Client: A tyrosine sits among lysines and an arginine on a helix of my target, a nucleotidyltransferase domain from Bacteroidales. What suits that surface?

The target: MNRKELVKRLKYMIKSVAPNSQTILYGSEARGEAKQNSDIDILILVDKDTVSPMEEDVITAPIYDLEIETGTIISPIVMTRKAWEAAKRKTVFYYNVMKDGVLL

My starting nanobody: EVKLVESGGGLVQPGGSLRLSCAASGFISTLGFTGWYRQTPGKQRDLVADIEDGGNIDYGDSVKGRFTISRDNTKNTVYLQMNSLKPEDTAVYYCARLQARIPKLGEYWGQGTQVTVSS

This is the structural model for those sequences.
Amino acid sequence: MNRKELVKRLKYMIKSVAPNSQTILYGSEARGEAKQNSDIDILILVDKDTVSPMEEDVITAPIYDLEIETGTIISPIVMTRKAWEAAKRKTVFYYNVMKDGVLL
Amino acid sequence: EVKLVESGGGLVQPGGSLRLSCAASGFISTLGFTGWYRQTPGKQRDLVADIEDGGNIDYGDSVKGRFTISRDNTKNTVYLQMNSLKPEDTAVYYCARLQARIPKLGEYWGQGTQVTVSS
Repeated sequence: MNRKELVKRLKYMIKSVAPNSQTILYGSEARGEAKQNSDIDILILVDKDTVSPMEEDVITAPIYDLEIETGTIISPIVMTRKAWEAAKRKTVFYYNVMKDGVLL
Repeated sequence: EVKLVESGGGLVQPGGSLRLSCAASGFISTLGFTGWYRQTPGKQRDLVADIEDGGNIDYGDSVKGRFTISRDNTKNTVYLQMNSLKPEDTAVYYCARLQARIPKLGEYWGQGTQVTVSS
């Protein structure tokens, strides 16, 4: 499975477990600089006021299964949209994602 | 629950053309993608082309410019037009559909159709 296929599978898998979410690809994969062994960095924004650890696990468990299946490291971060908007212009992470991120 | 039937494979000379069809039936959602994959004996399946329900298209590097994927939503059918065929294109071609099926991703495969390009 090439990396483009993997990213597309991730997009639709996340929509299956979190249909109202928004996924942003960032880091080297988003910049087109990824090597074969690079991580795939994704930010998953959910339309909820809070996300419990159990709710987060529902989203990330199938992602880790896909990581095992493909041998590619996938680094998910799950946040509420509220928390993401609150970080606006206040963190280097927010700036870097907004600079290079690709909406899936 | 989704069934895929490929057709249009066959034997063709180098430089020739073929058109593959993938007819889908059953419950087909509006959130997914359908594509063509190919496999030679002893090798992994490789992406040939896919089309997302939203219209975005991707091609494998070795087929860009020669193959065209298209869709007829009234017939739930995806086509692969294969031009300028080479012996390296010889493979079993599979149609696959991946679609959101809450809470899991649904993954459906056809039985495959043989394409042989005889040098």

Consultant: That is Tyr12, numbering each chain sequentially rather than by an antibody scheme. The binder's Leu31, Phe33, Glu52 and Leu105 surround it, while binder carboxylates pair with the target's Lys4, Lys8, Arg9 and Lys11. Every verdict on binding here is computed from predicted structures, with nothing measured.

Client: The first round makes p.Ile102Leu and p.Glu107Phe in the binder's CDR3. What happens?

Consultant: A large predicted loss. Ile102 originally rests on target Pro19, and Glu107 forms a salt bridge with target Arg9. The variant cannot be placed reliably, perhaps because phenylalanine cannot replace that charge. The start remains the running best.

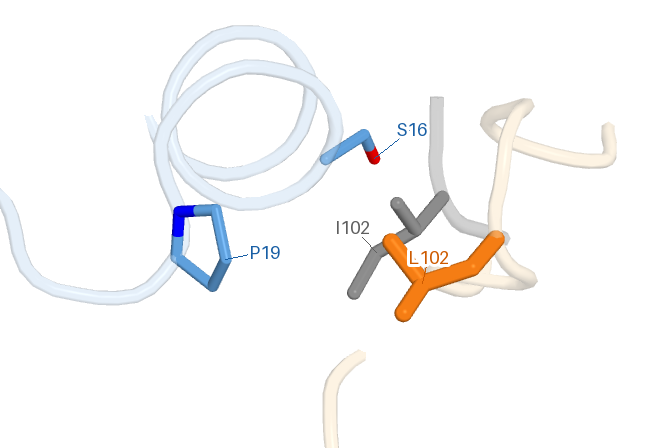
Substitution p.Ile102Leu overlaid on the earlier pose, with the old side chain gray, the new orange, and target Ser16 and Pro19 blue. In every panel, a dashed line is a polar contact in that particular model; the description keeps to bonds found in a majority of the models.

Client: And p.Asp58Gln with p.Leu98Gln?

Consultant: Predicted affinity is far lower. Asp58 in CDR2 pairs with target Lys4 and Lys8, and Leu98 in CDR3 lies against target Arg9. Glutamine offers neither the charge nor the hydrophobic surface, which may explain why no clear pose emerges.

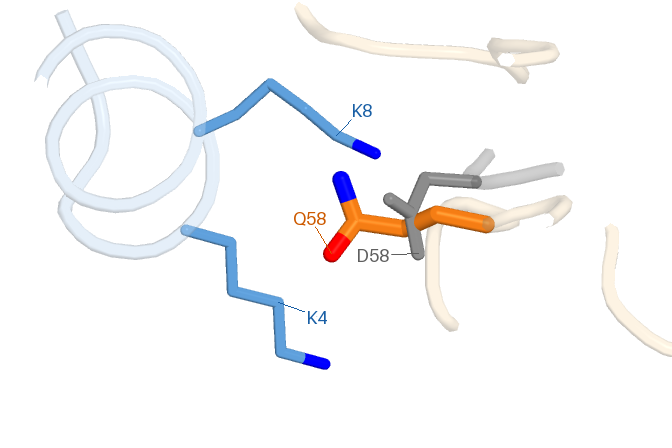
Substitution p.Asp58Gln beside target Lys4 and Lys8.

Client: What about p.Gly32Glu and p.Leu98Arg?

Consultant: Much less likely to bind, by the model. Gly32 in CDR1 grazes target Tyr12, so a side chain might crowd it, and Arg98 could repel target Arg9. The new contacts are too uncertain to say.

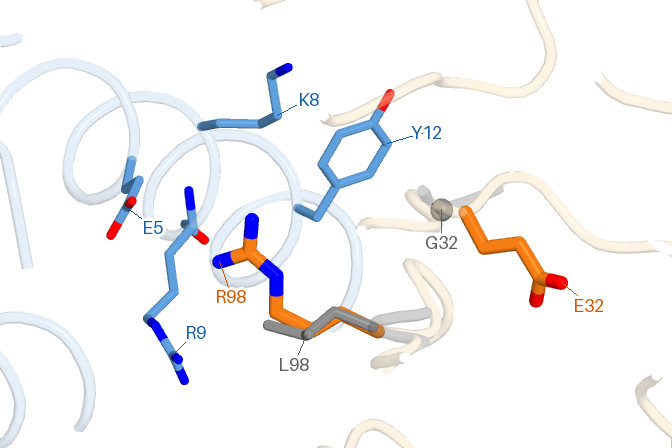
Substitutions p.Leu98Arg and p.Gly32Glu overlaid on the earlier pose, with target Glu5, Lys8, Arg9 and Tyr12.

Client: How do p.Asp58Trp and p.Leu105Ile fare?

Consultant: They bring a large predicted loss, with no dependable placement. Tryptophan cannot keep Asp58's salt bridges, and isoleucine's branching may disturb CDR3 where Leu105 meets target Tyr12 and Met13.

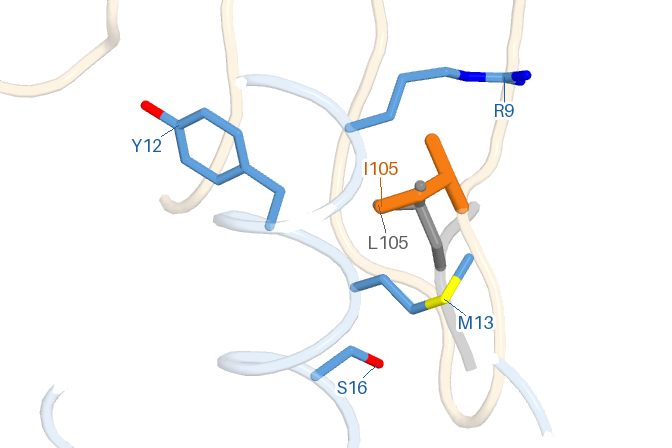
Substitution p.Leu105Ile with target Arg9, Tyr12, Met13 and Ser16.

Client: Next, p.Gly106Asn and p.Glu107Leu?

Consultant: Predicted affinity is again much lower. Binder Gly106 has no steady partner, whereas Glu107 pairs with target Arg9. The pose is unresolved, but both rounds removing that carboxylate fare badly, suggesting it matters.

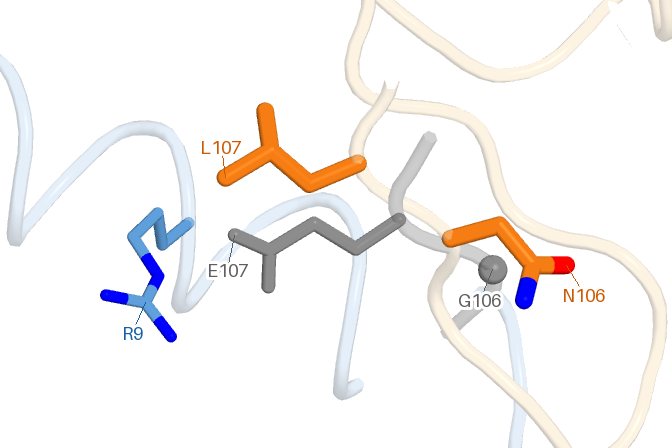
Substitutions p.Glu107Leu and p.Gly106Asn with target Arg9.

Client: What of p.Gly32Ile with p.Pro103Glu?

Consultant: By the model, it is far less likely to bind. Gly32 only brushes target Tyr12, as Pro103 does target Ser16 and Val17. Such light contacts don't explain the result, and the variant has no trustworthy pose.

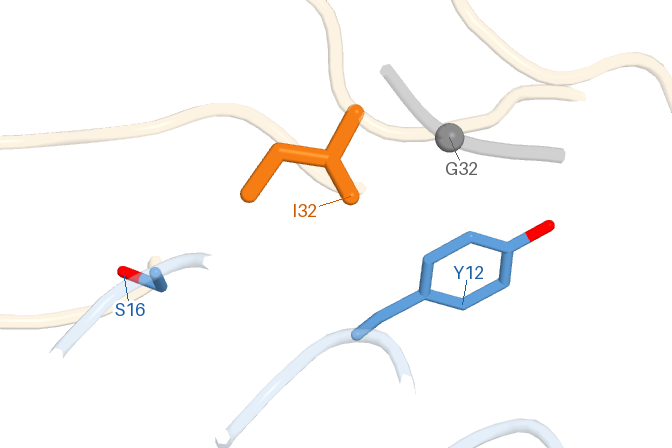
Substitution p.Gly32Ile near target Tyr12 and Ser16.

Client: And p.Leu98Gln alongside p.Lys104Tyr?

Consultant: Another large predicted loss, with the placement uncertain. Lys104 hydrogen-bonds to target Ser16 through its backbone, which tyrosine could also do. Suspicion therefore leans toward polar Gln98 replacing leucine against target Arg9, though neither substitution is isolated.

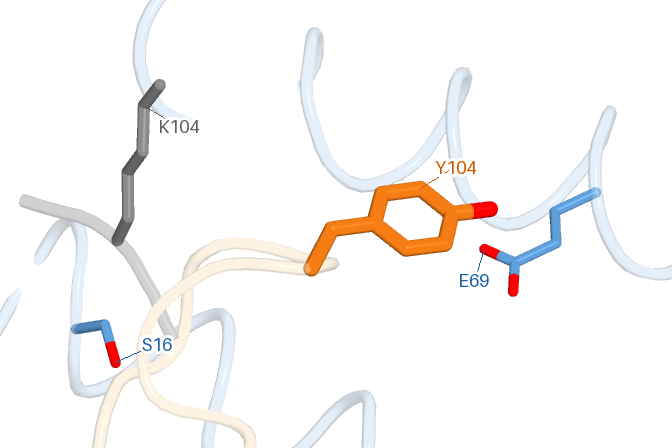
Substitution p.Lys104Tyr overlaid on the earlier pose, with target Ser16 and Glu69.

Client: What does p.Leu98Trp do alone?

Consultant: Predicted affinity is about unchanged. Tryptophan keeps the contact with target Arg9 and reaches Glu5. Binder Phe33, Tyr37 and Leu47 gain packing on target Arg9, Glu5 and Asn2 respectively. However, Leu47 lets go of Glu5, and binder Asp58 stops packing against target Lys4. These shifts seem to cancel, and the start stays the running best.

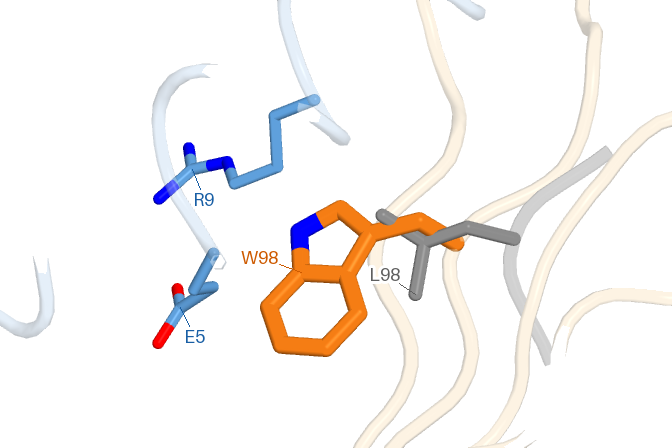
Substitution p.Leu98Trp beside target Glu5 and Arg9.

Client: Then p.Glu52Asp and p.Ala100Tyr?

Consultant: The predicted loss is large. Glu52 in CDR2 bridges to target Lys8 and Lys11 and hydrogen-bonds to Tyr12, while Ala100 sits against target Ser16. Aspartate may fall short, or tyrosine may be too bulky; no reliable structure distinguishes these.

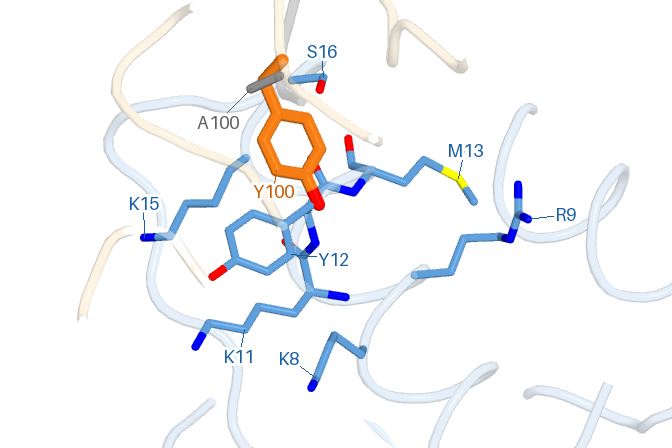
Substitution p.Ala100Tyr overlaid on the earlier pose, with target residues including Tyr12, Met13, Lys15 and Ser16.

Client: How about p.Pro103Gly?

Consultant: A predicted gain. Proline only skims target Ser16 and Val17, whereas glycine makes a backbone-to-backbone hydrogen bond with Ser16. Glycine has the amide hydrogen and flexibility that proline lacks, which plausibly lets CDR3 settle against the helix. Binder Leu98 also reaches target Tyr12, although some contacts go, including binder Glu52's salt bridge to target Lys8. This becomes the running best.

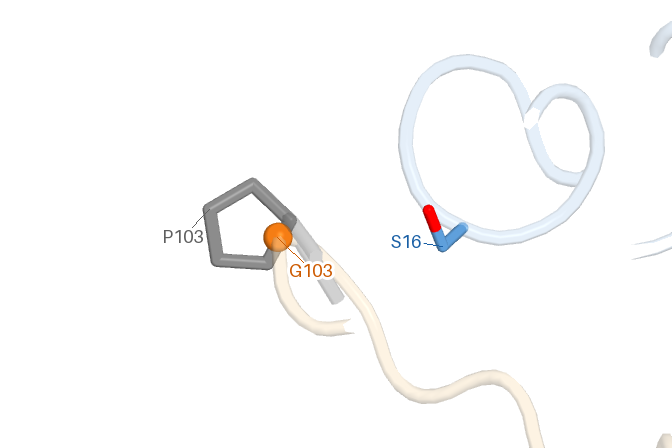
Substitution p.Pro103Gly beside target Ser16.

Client: On that background, p.Phe33Trp and p.Ala100Pro?

Consultant: Predicted affinity is lower. Trp33 in CDR1 keeps phenylalanine's packing on target Lys8 and Tyr12 and adds Arg9. Pro100 retains target Tyr12 and Ser16 but loses Lys15, and binder Leu98 leaves Tyr12. With contacts also gained elsewhere, the cause is unclear. Neither substitution is kept.

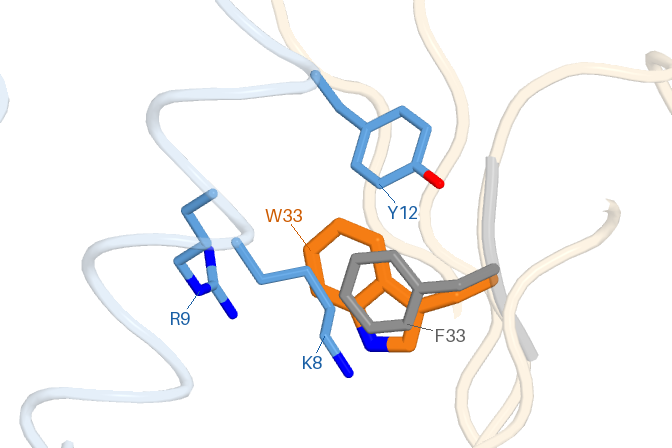
Substitution p.Phe33Trp with target Lys8, Arg9 and Tyr12.

Client: And p.Ala100Asn with p.Arg101Leu?

Consultant: That variant is much less likely to bind, by the model, and finds no settled pose. Ala100 nestles against target Tyr12, Lys15 and Ser16, while Arg101 hardly reaches Ser16. A larger, polar residue at 100 may fit poorly.

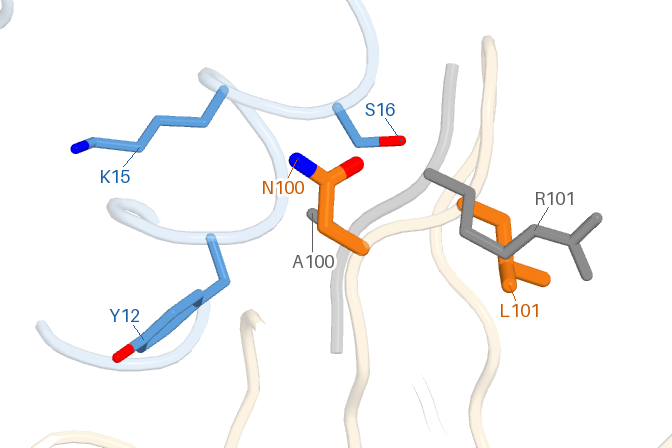
Substitutions p.Ala100Asn and p.Arg101Leu with target Tyr12, Lys15 and Ser16.

Client: What about p.Leu98Trp together with p.Lys104Phe?

Consultant: Predicted affinity is higher, so both join the running best. Trp98 holds target Arg9 but gives up leucine's contact with Tyr12. Phe104 makes a backbone hydrogen bond to target Ser16, which Lys104 only grazes in this background. Binder Phe33 gains target Glu5 and Arg9, and framework Tyr37 also meets Glu5. An indole suits arginine's flat charged group, but Trp98 alone is neutral on the starting design, so credit belongs to the pair.

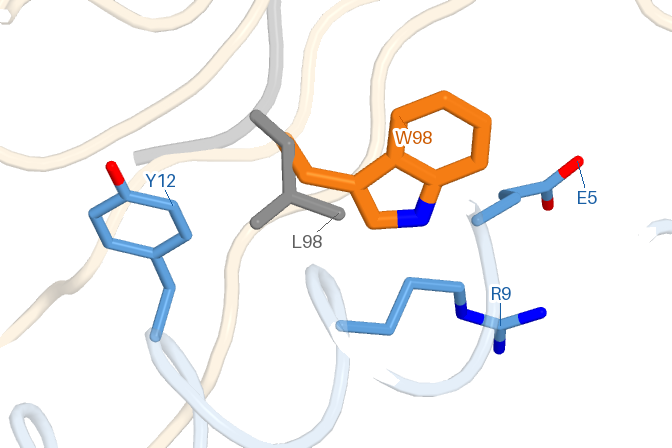
Substitution p.Leu98Trp with target Glu5, Arg9 and Tyr12.

Client: Next, p.Asp50Glu and p.Gly103Trp?

Consultant: A large predicted loss, without a credible pose. Asp50 in CDR2 pairs with target Lys8, and Gly103 bonds to target Ser16's backbone. The longer acid may misplace its charge, or tryptophan may hinder the loop's close approach.

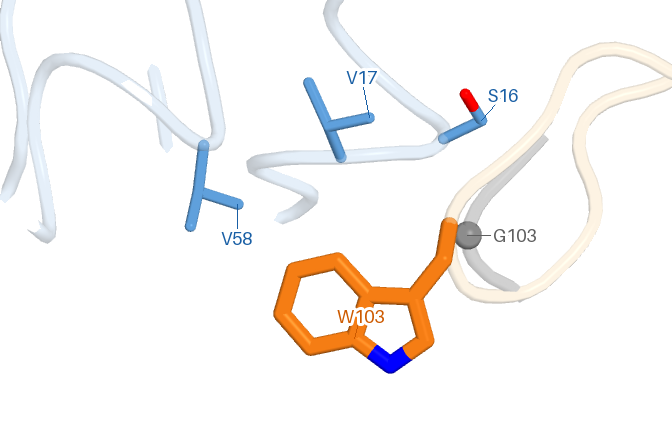
Substitution p.Gly103Trp with target Ser16, Val17 and Val58.

Client: And p.Phe33Gln plus p.Asp58Ser?

Consultant: Binding is far less likely, by the model. Phe33 lies across target Glu5, Lys8, Arg9 and Tyr12, and Asp58 pairs with target Lys4 and Lys8. Removing both ring and charge probably explains why no convincing complex emerges.

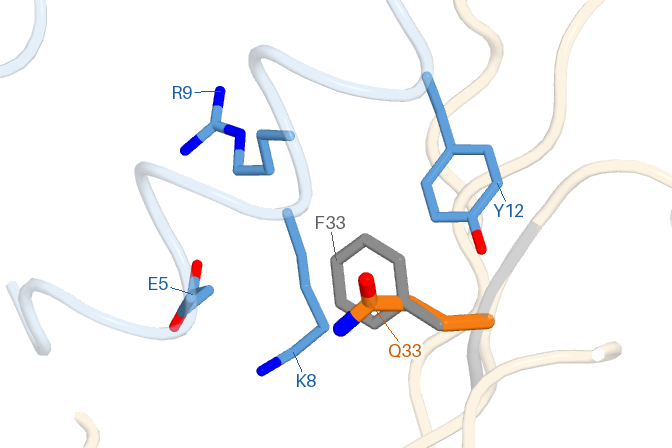
Substitution p.Phe33Gln overlaid on the earlier pose, with target Glu5, Lys8, Arg9 and Tyr12.

Client: How do p.Gly54Asp and p.Leu105Gly fare?

Consultant: They give a predicted gain and are carried forward. Gly54 in CDR2 has no stable contact, but Asp54 forms a salt bridge with target Lys11 and a hydrogen bond to Tyr12. Gly105 surrenders leucine's packing on target Arg9, Tyr12 and Met13, only brushing the last. Meanwhile binder Trp98 reaches Met13, perhaps using the vacated space, and binder Leu31 gains target Lys15 and Ser16. Losses include binder Asp58's bridge to target Lys8. Either substitution could drive the gain.

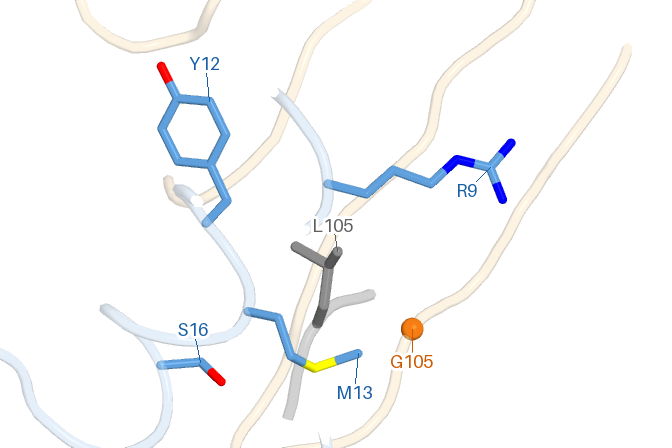
Substitution p.Leu105Gly with target Arg9, Tyr12, Met13 and Ser16.

Client: What of p.Gly32Tyr and p.Gly103Pro?

Consultant: Predicted affinity is far lower, and the placement is uncertain. Proline may disrupt Gly103's backbone bond to target Ser16, while tyrosine may crowd the spot where Gly32 skims target Tyr12. The running best stands.

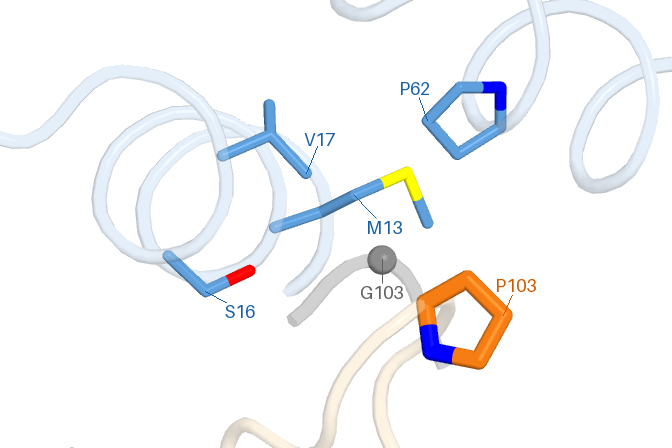
Substitution p.Gly103Pro with target Met13, Ser16, Val17 and Pro62.

Client: Which design ranks highest overall?

Consultant: The one carrying p.Gly54Asp, p.Leu98Trp, p.Pro103Gly, p.Lys104Phe and p.Leu105Gly. Its predicted affinity is far higher than the start's, and its interface is confidently modelled.

Its sequence: EVKLVESGGGLVQPGGSLRLSCAASGFISTLGFTGWYRQTPGKQRDLVADIEDDGNIDYGDSVKGRFTISRDNTKNTVYLQMNSLKPEDTAVYYCARWQARIGFGGEYWGQGTQVTVSS

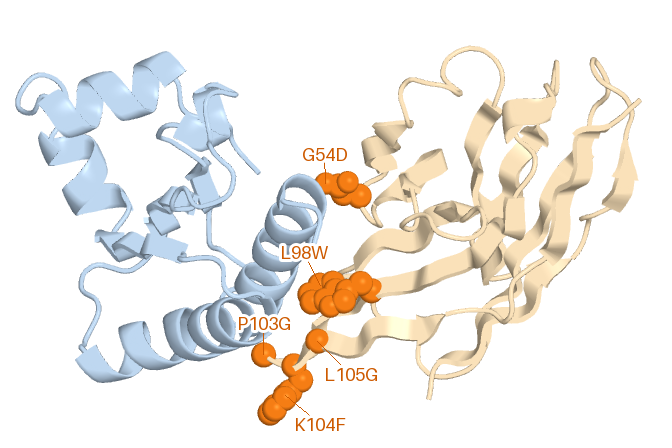
The whole final complex, with the target pale blue, the binder pale orange and side chains differing from the start as orange spheres.

Client: So what does this target want from a binder?

Consultant: The predictions favor acids facing the helix's positive charges: binder Asp58 for target Lys4, Asp50 for Lys8, Glu52 and Asp54 for Lys11, and Glu107 for Arg9. Glu52 and Asp54 also hydrogen-bond to target Tyr12. For packing, they favor binder Leu31 and Phe33 around that tyrosine, and Trp98 against target Arg9 and Met13. Small residues suit binder positions 100, 103 and 105, with Gly103's backbone bonding to target Ser16.

They disfavor removing or resizing the acids tested, enlarging binder Gly32 or Ala100, putting glutamine at 33 or 98 or arginine at 98, and placing proline or tryptophan at 103. Most of those warnings rest on paired substitutions, so blame at any one position is an inference.